# Reshaping a nanobody against GH24670

Our starting design is a 126-residue nanobody, modeled against a largely helical surface of GH24670, a protein from the fly subfamily Drosophilinae. Every structure and outcome here comes from computation, and none from measurement.

Target: MSRYAYSDLILEAFIEFQRSMTMDEIVEYVAEMSDSSACEVRLQVDNTLTAAWLHGFVERDNDLYSLAQKVKRLPSDSNLAYR

Starting nanobody: QVQLVESGGGLVQAGDSLRLSCAASGRTRFILSMGWFRQALGKEREFVAVIIGNEGTTYYTDSVKGRFTISRDNAKNTVYLQMNSLKPEDTAVYYCARVRALFTDLSDVVSYAYYWGQGTQVTVSS

Here is the predicted structure of the unmutated complex.
Amino acid sequence: MSRYAYSDLILEAFIEFQRSMTMDEIVEYVAEMSDSSACEVRLQVDNTLTAAWLHGFVERDNDLYSLAQKVKRLPSDSNLAYR
Amino acid sequence: QVQLVESGGGLVQAGDSLRLSCAASGRTRFILSMGWFRQALGKEREFVAVIIGNEGTTYYTDSVKGRFTISRDNAKNTVYLQMNSLKPEDTAVYYCARVRALFTDLSDVVSYAYYWGQGTQVTVSS
């Protein structure tokens, strides 16, 4: 069982695929990595993405989500993908 | 489930090269980030190399930089470790594992590894 928060799993999806993703794609990834069904995680993924979009961490273009430019420019020490 | 099988280990002389392979099978849909790890006799398992995400960003432990190269063939669901200029201190059991793409430190990346293979022995004689 993953102990990651939904925000961490969503961030991980963007790091893994390195492209814009639909809500459905993000939900599928989060479900897989949390050993859950898409139905179980969809509401929380949607809420987390909406909050990230409102705070400027995620860009939204129609049904496509991507990391905002300010997140991509974070120093490597604060980005959990490497150090 | 995901199954990882390492191959390519053996007994070689210092200065030789070896190429390890890690073949993934089963539920491989989201297996883009993988790593190589090693455990020498009497030591803890340690990080050697990881390849992260679709763009294939790589990281190496300091002792292997410039000598080892991790690479991936997505069509074959296989990850490789090319080991050049081998030294006796490279002697260990080498493992591949799936790696969570989101980790805090390279020194702790072992904690983010799972779906471990059974390992392949590499022995480098002087």

We number sequentially along each chain, without an antibody numbering scheme, and substitutions always belong to the binder.

All three binding loops reach the target. In CDR1, Arg27 and Arg29 form salt bridges with target Glu32 and Glu28, Phe30 lies against target Phe17 and Tyr29, and Leu32 and Ser33 hydrogen-bond to target Glu16. In CDR2, Asn54 meets that same glutamate backbone to backbone. In CDR3, Arg100, Ala101 and Leu102 gather around target Glu12.

Each mutant is built on the best design so far, the incumbent, and judged against it.

## 1. Positions 59, 101 and 114

If Tyr59 to Phe, Ala101 to Arg and Tyr114 to Leu are tested together, they should come out about level with the incumbent. Arg101 gains a salt bridge to target Glu16 but gives up alanine's backbone hydrogen bond to target Glu12. Phe59 moves from target Tyr82 to Leu80, and Leu114 settles against target Met33. Gains and losses may cancel in the shifted pose, and we keep the starting design.

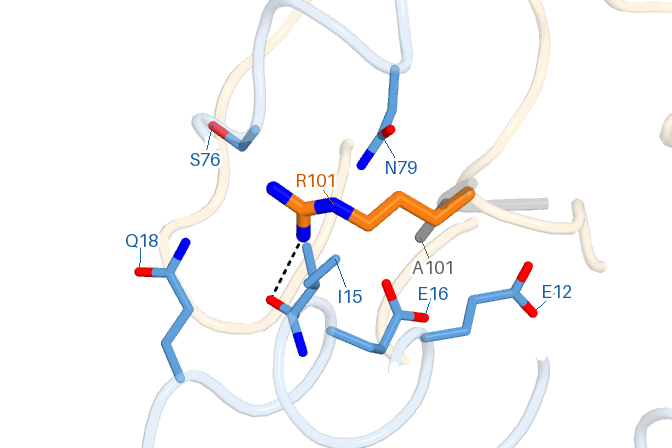
Ala101 to Arg near target Glu12, Ile15 and Glu16, with the old side chain gray, the new one orange and target residues blue. Only one of the repeated predictions is pictured each time, with dashes for its possible hydrogen bonds; only those that persist from model to model count as bonds in the text.

## 2. Positions 32, 101 and 102

Here we model Leu32 to Ser, Ala101 to Ser and Leu102 to Pro, and they appear to impair binding severely. No reliable pose emerges. Leu32 had rested on target Glu16 and Phe17, and Leu102 on target Asp8, Leu11 and Glu12. Serine offers little nonpolar surface and proline constrains the backbone, but we cannot single out a cause.

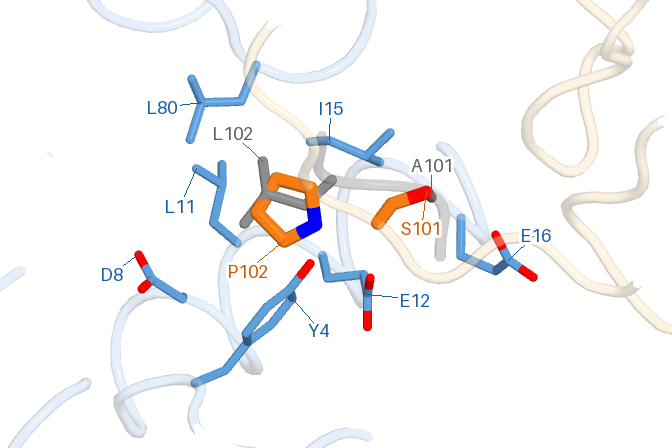
Leu102 to Pro and Ala101 to Ser, laid onto the earlier pose near target Leu11, Glu12 and Glu16.

## 3. Positions 59, 102 and 104

Once Tyr59 to Gly, Leu102 to Asp and Thr104 to Phe are in the sequence, predicted affinity is lower. The pose is uncertain. Asp102 would put negative charge beside target Asp8 and Glu12, a plausible penalty, though Gly59 also removes the ring that met target Tyr82.

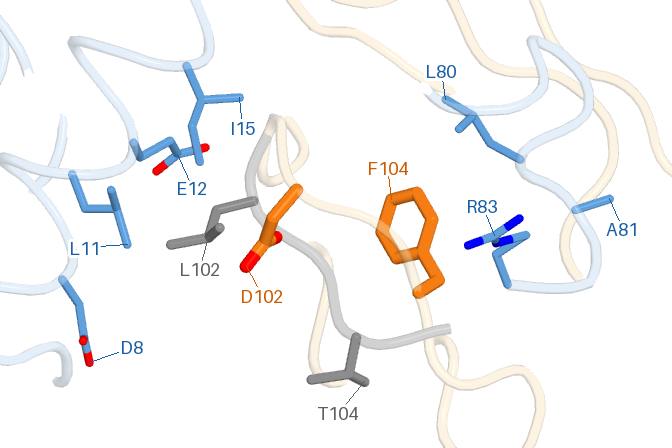
Leu102 to Asp and Thr104 to Phe, with target Asp8, Glu12, Leu80 and Arg83.

## 4. Position 100

Versus the incumbent, Arg100 to Lys is predicted to bind worse. Arginine, in CDR3, pairs with target Glu12 and lies against target Tyr4 and Met33. Lysine yields no dependable pose, so positive charge alone seems insufficient here.

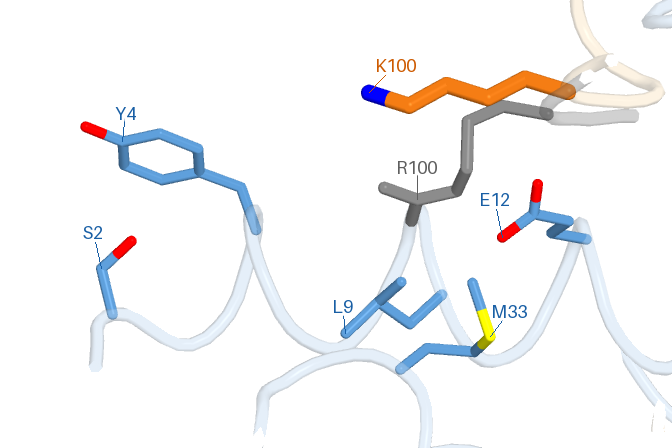
Arg100 to Lys among target Tyr4, Glu12 and Met33.

## 5. Positions 101, 102 and 104

Should the binder carry Ala101 to Lys, Leu102 to Trp and Thr104 to Met, its affinity is expected to fall sharply. All three CDR3 side chains grow, and the model cannot place the binder with confidence. Crowding near target Leu11 and Glu12 is one possibility.

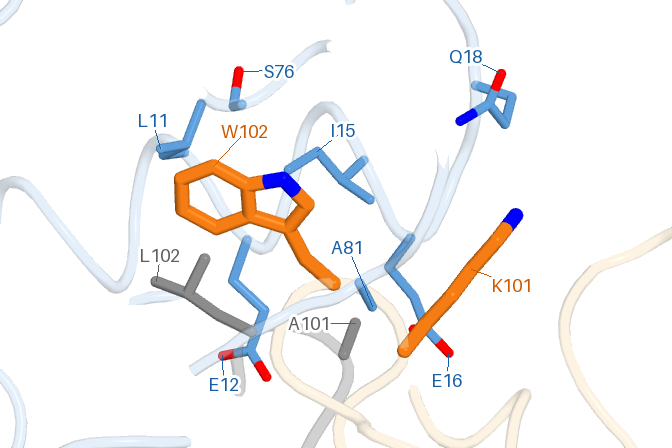
Leu102 to Trp and Ala101 to Lys beside target Leu11, Glu12 and Glu16.

## 6. Position 100

If Arg100 to Ser is tested, it should come out ahead of the incumbent. Serine replaces the salt bridge to target Glu12 with a hydrogen bond, and the pose shifts. Binder Arg98 now pairs with that glutamate and binder Tyr59 engages target Pro75, although Ala101 and Leu102 lose their backbone bonds to target Glu12. The small residue may let its neighbors find other partners. This mutant becomes the incumbent.

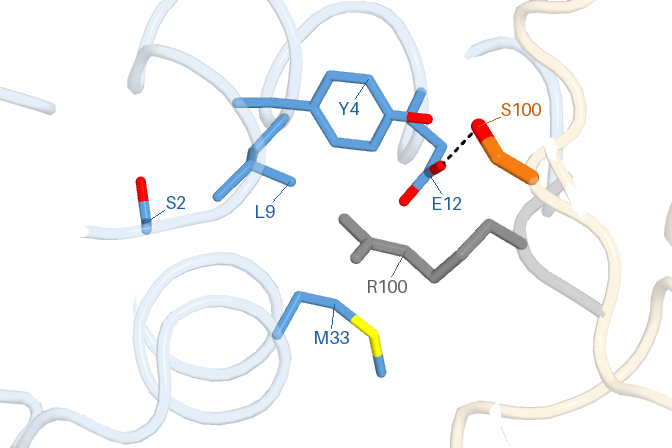
Arg100 to Ser with target Tyr4, Glu12 and Met33.

## 7. Position 31

The substitution modeled this time is Ile31 to Leu, and it appears to weaken binding. This CDR1 isoleucine only grazes target Glu16 and Met33, and leucine makes no lasting contact. Binder Tyr59 also loses target Pro75, which suggests an indirect effect on how the loops sit.

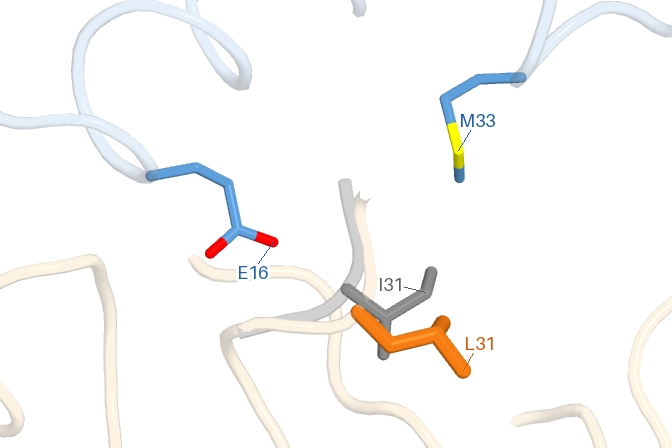
Ile31 to Leu near target Glu16 and Met33.

## 8. Positions 32, 59 and 100

With Leu32 to Tyr, Tyr59 to Trp and Ser100 to Arg in the sequence, computed affinity is higher. Tyr32 keeps leucine's contacts, now offering a ring to target Phe17. Trp59 leaves target Pro75 and merely brushes Ser76 and Asp77. As the pose shifts, Arg100 reclaims target Glu12 from binder Arg98, and Asn54 gains a hydrogen bond to target Phe17's backbone. We cannot divide the credit, and all three substitutions go forward.

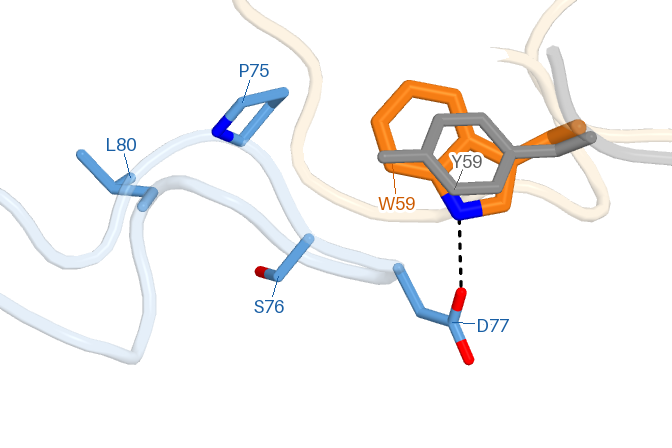
Tyr59 to Trp beside target Pro75, Ser76 and Asp77.

## 9. Positions 30, 33 and 102

Against the incumbent, the mutant with Phe30 to Tyr, Ser33 to Lys and Leu102 to Met is predicted to bind far worse. No trustworthy pose results. Phe30 had touched target Phe17 and Glu28, Ser33 had hydrogen-bonded to target Glu16, and Leu102 had nestled against target Leu11 and Ile15. Disturbing any of them could be responsible.

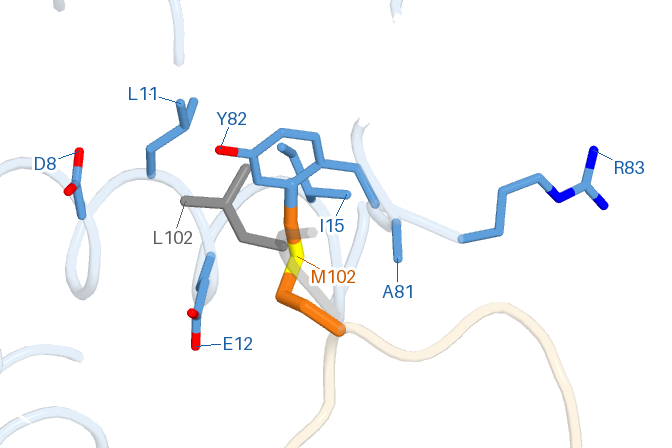
Leu102 to Met near target Asp8, Leu11, Glu12 and Ile15.

## 10. Position 54

Should the binder carry Asn54 to Ile, its predicted affinity will fall. In CDR2, isoleucine preserves the backbone bond to target Glu16 and the packing against target Phe17. Its nonpolar side chain cannot hydrogen-bond to the Phe17 backbone as asparagine does, though that loss need not be the cause.

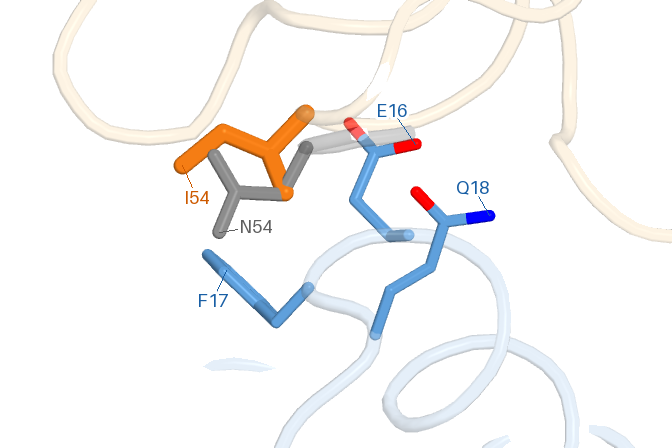
Asn54 to Ile alongside target Glu16, Phe17 and Gln18.

## 11. Position 102

If Leu102 to Phe is tested, it should finish far behind the incumbent. The ring still touches target Leu11, Glu12 and Ile15 and reaches Tyr82, but contact with target Tyr4 and Asp8 is gone, along with the backbone hydrogen bonds. With this substitution isolated, we can infer that the site wants leucine's shape as well as its hydrophobicity.

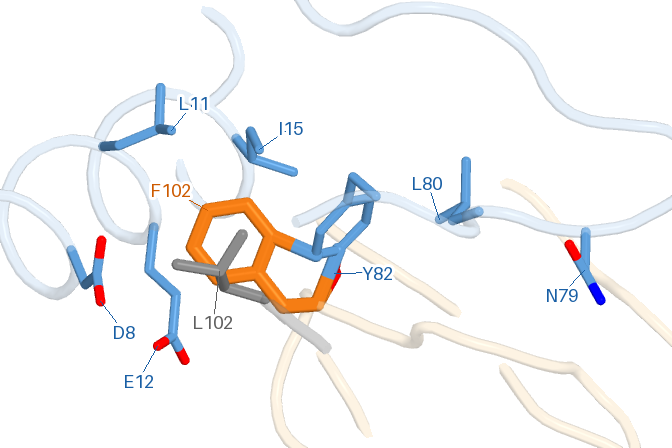
Leu102 to Phe with target Leu11, Glu12, Ile15 and Tyr82.

## 12. Positions 100, 105 and 114

Now we model Arg100 to Tyr, Asp105 to Gly and Tyr114 to Glu, which appear to impair binding greatly. Tyr100 cannot form arginine's salt bridge to target Glu12, Gly105 may loosen CDR3, and Glu114 replaces a ring that rested on target Met33. Without a convincing pose, these remain guesses at the cause.

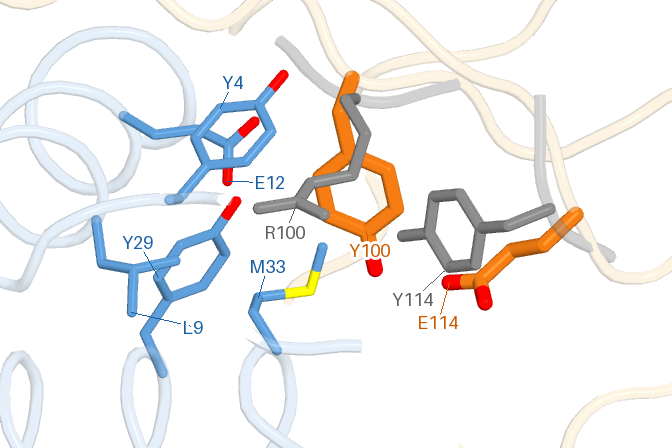
Arg100 to Tyr and Tyr114 to Glu, laid onto the earlier pose near target Tyr4, Glu12 and Met33.

## 13. Positions 29, 52 and 59

Once Arg29 to Asn, Ile52 to Trp and Trp59 to His are in place, modeled affinity is lower. Trp52 gains packing against target Ile15 and Gln18, while His59 makes no stable contact. Neutral Asn29 gives up the salt bridges to target Glu28 and Glu32, and binder Leu102 slips from target Tyr4 and Asp8. Those losses may outweigh the new packing.

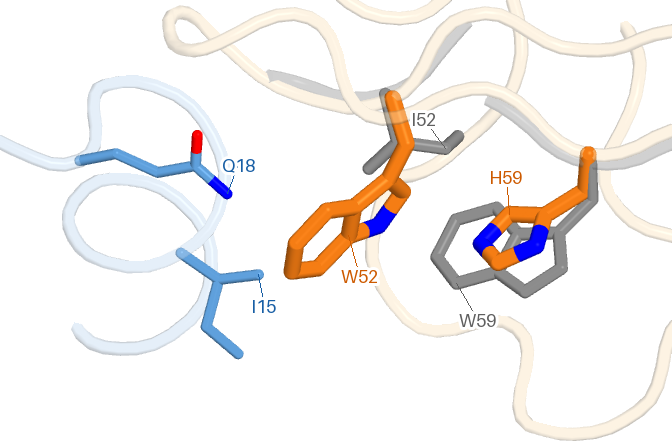
Trp59 to His and Ile52 to Trp, with the old binder laid onto the new pose beside target Ile15 and Gln18.

## 14. Position 54

Compared with the incumbent, Asn54 to Thr is expected to bind worse. Yet threonine keeps asparagine's contacts with target Glu16 and Phe17 and adds a backbone hydrogen bond to target Gln18. The contacts do not explain this result. Threonine and isoleucine both branch near the backbone, which might suit this loop less well in the present pose.

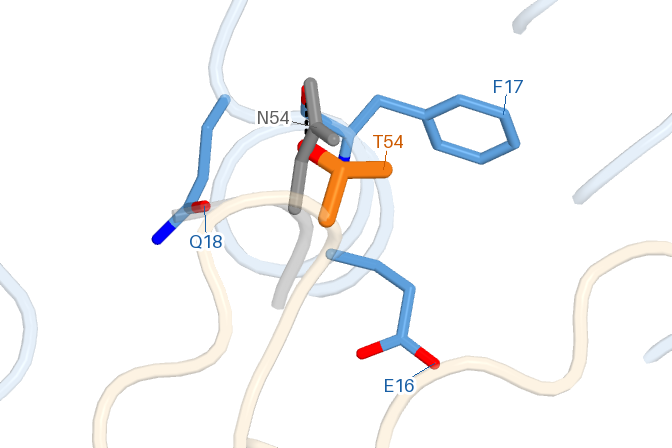
Asn54 to Thr alongside target Glu16, Phe17 and Gln18.

## 15. Positions 54, 59 and 114

Should the binder carry Asn54 to Ile, Trp59 to Tyr and Tyr114 to Glu, its affinity is predicted to rise. Tyr59 now lies against target Leu74 and Pro75, Glu114 lets go of target Met33, and Ile54 again lacks asparagine's side-chain hydrogen bond. The pose shifts, adding salt bridges from binder Arg27 to target Asp35 and from binder Arg98 to target Glu12. Ile54 fares worse alone, so its companions apparently offset or alter its effect. This becomes the incumbent.

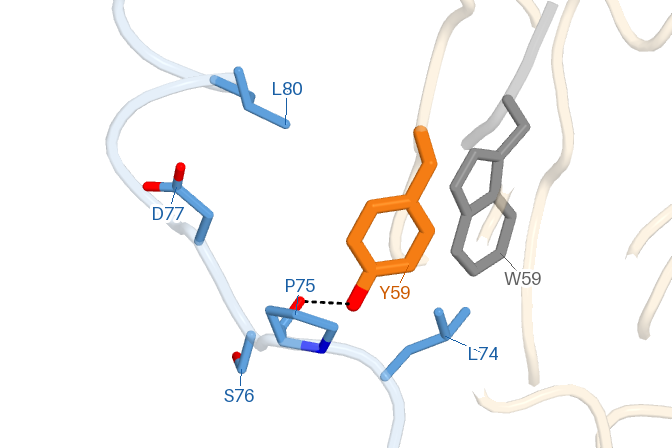
Trp59 to Tyr beside target Leu74, Pro75 and Ser76.

## 16. Position 32

If Tyr32 to Pro is tested, it should land well behind the incumbent. Proline still touches target Glu16 and Phe17, but the backbone hydrogen bond to Glu16 disappears, and binder Arg29 and Glu55 lose contacts too. Proline has no amide hydrogen to donate and may also distort CDR1.

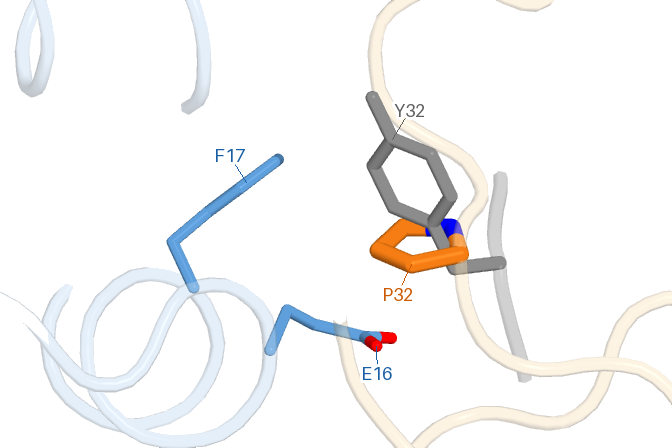
Tyr32 to Pro against target Glu16 and Phe17.

## 17. Positions 31, 59 and 101

In this case we model Ile31 to Phe, Tyr59 to Lys and Ala101 to Met, and they appear to weaken binding drastically. Phe31 gains packing against target Met33, but Lys59 leaves target Leu74 and Pro75, and Met101 loses the backbone bond to target Glu12. In the shifted pose, binder Tyr32 also loses its bond to target Glu16. The added bulk may unseat the loops, though no substitution is isolated.

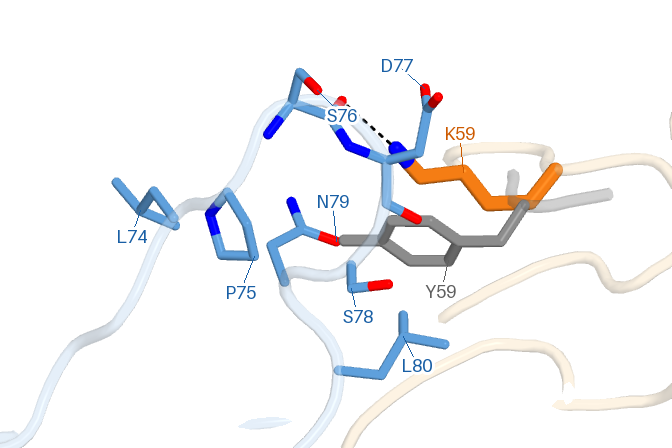
Tyr59 to Lys near target Leu74, Pro75, Ser76 and Asp77.

## What this target wants

The best design is mutant 15, predicted to bind far better than the start, with moderate confidence in its interface. Its net substitutions are Leu32 to Tyr, Asn54 to Ile and Tyr114 to Glu, since positions 59 and 100 have returned to their original residues.

Final nanobody: QVQLVESGGGLVQAGDSLRLSCAASGRTRFIYSMGWFRQALGKEREFVAVIIGIEGTTYYTDSVKGRFTISRDNAKNTVYLQMNSLKPEDTAVYYCARVRALFTDLSDVVSYAEYWGQGTQVTVSS

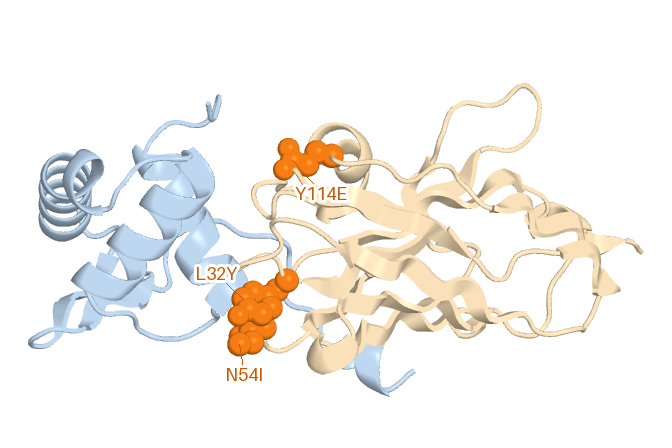
The final complex, with the target pale blue, the binder pale orange and side chains that differ from the start as orange spheres.

The predictions favor a binder that meets this acidic surface with arginines: Arg27 and Arg29 facing target Glu28, Glu32 and Asp35, and Arg98 and Arg100 facing target Glu12. Serine can also serve at binder position 100, where lysine does poorly.

Around target Glu16 and Phe17, the favored arrangement has aromatic Phe30 and Tyr32, a small polar Ser33, and backbone hydrogen bonds from binder positions 32, 33 and 54. In CDR3 it keeps a small Ala101 and, especially, Leu102 against target Leu11, since every mutant replacing that leucine is predicted to do worse. Binder Tyr59, Phe103 and Leu106 provide nonpolar cover for target Leu74.

The models argue against proline at binder position 32, phenylalanine at 102 and leucine at 31. Ile54 and Glu114 are supported only in combination, so we should not assume that either would help another design by itself.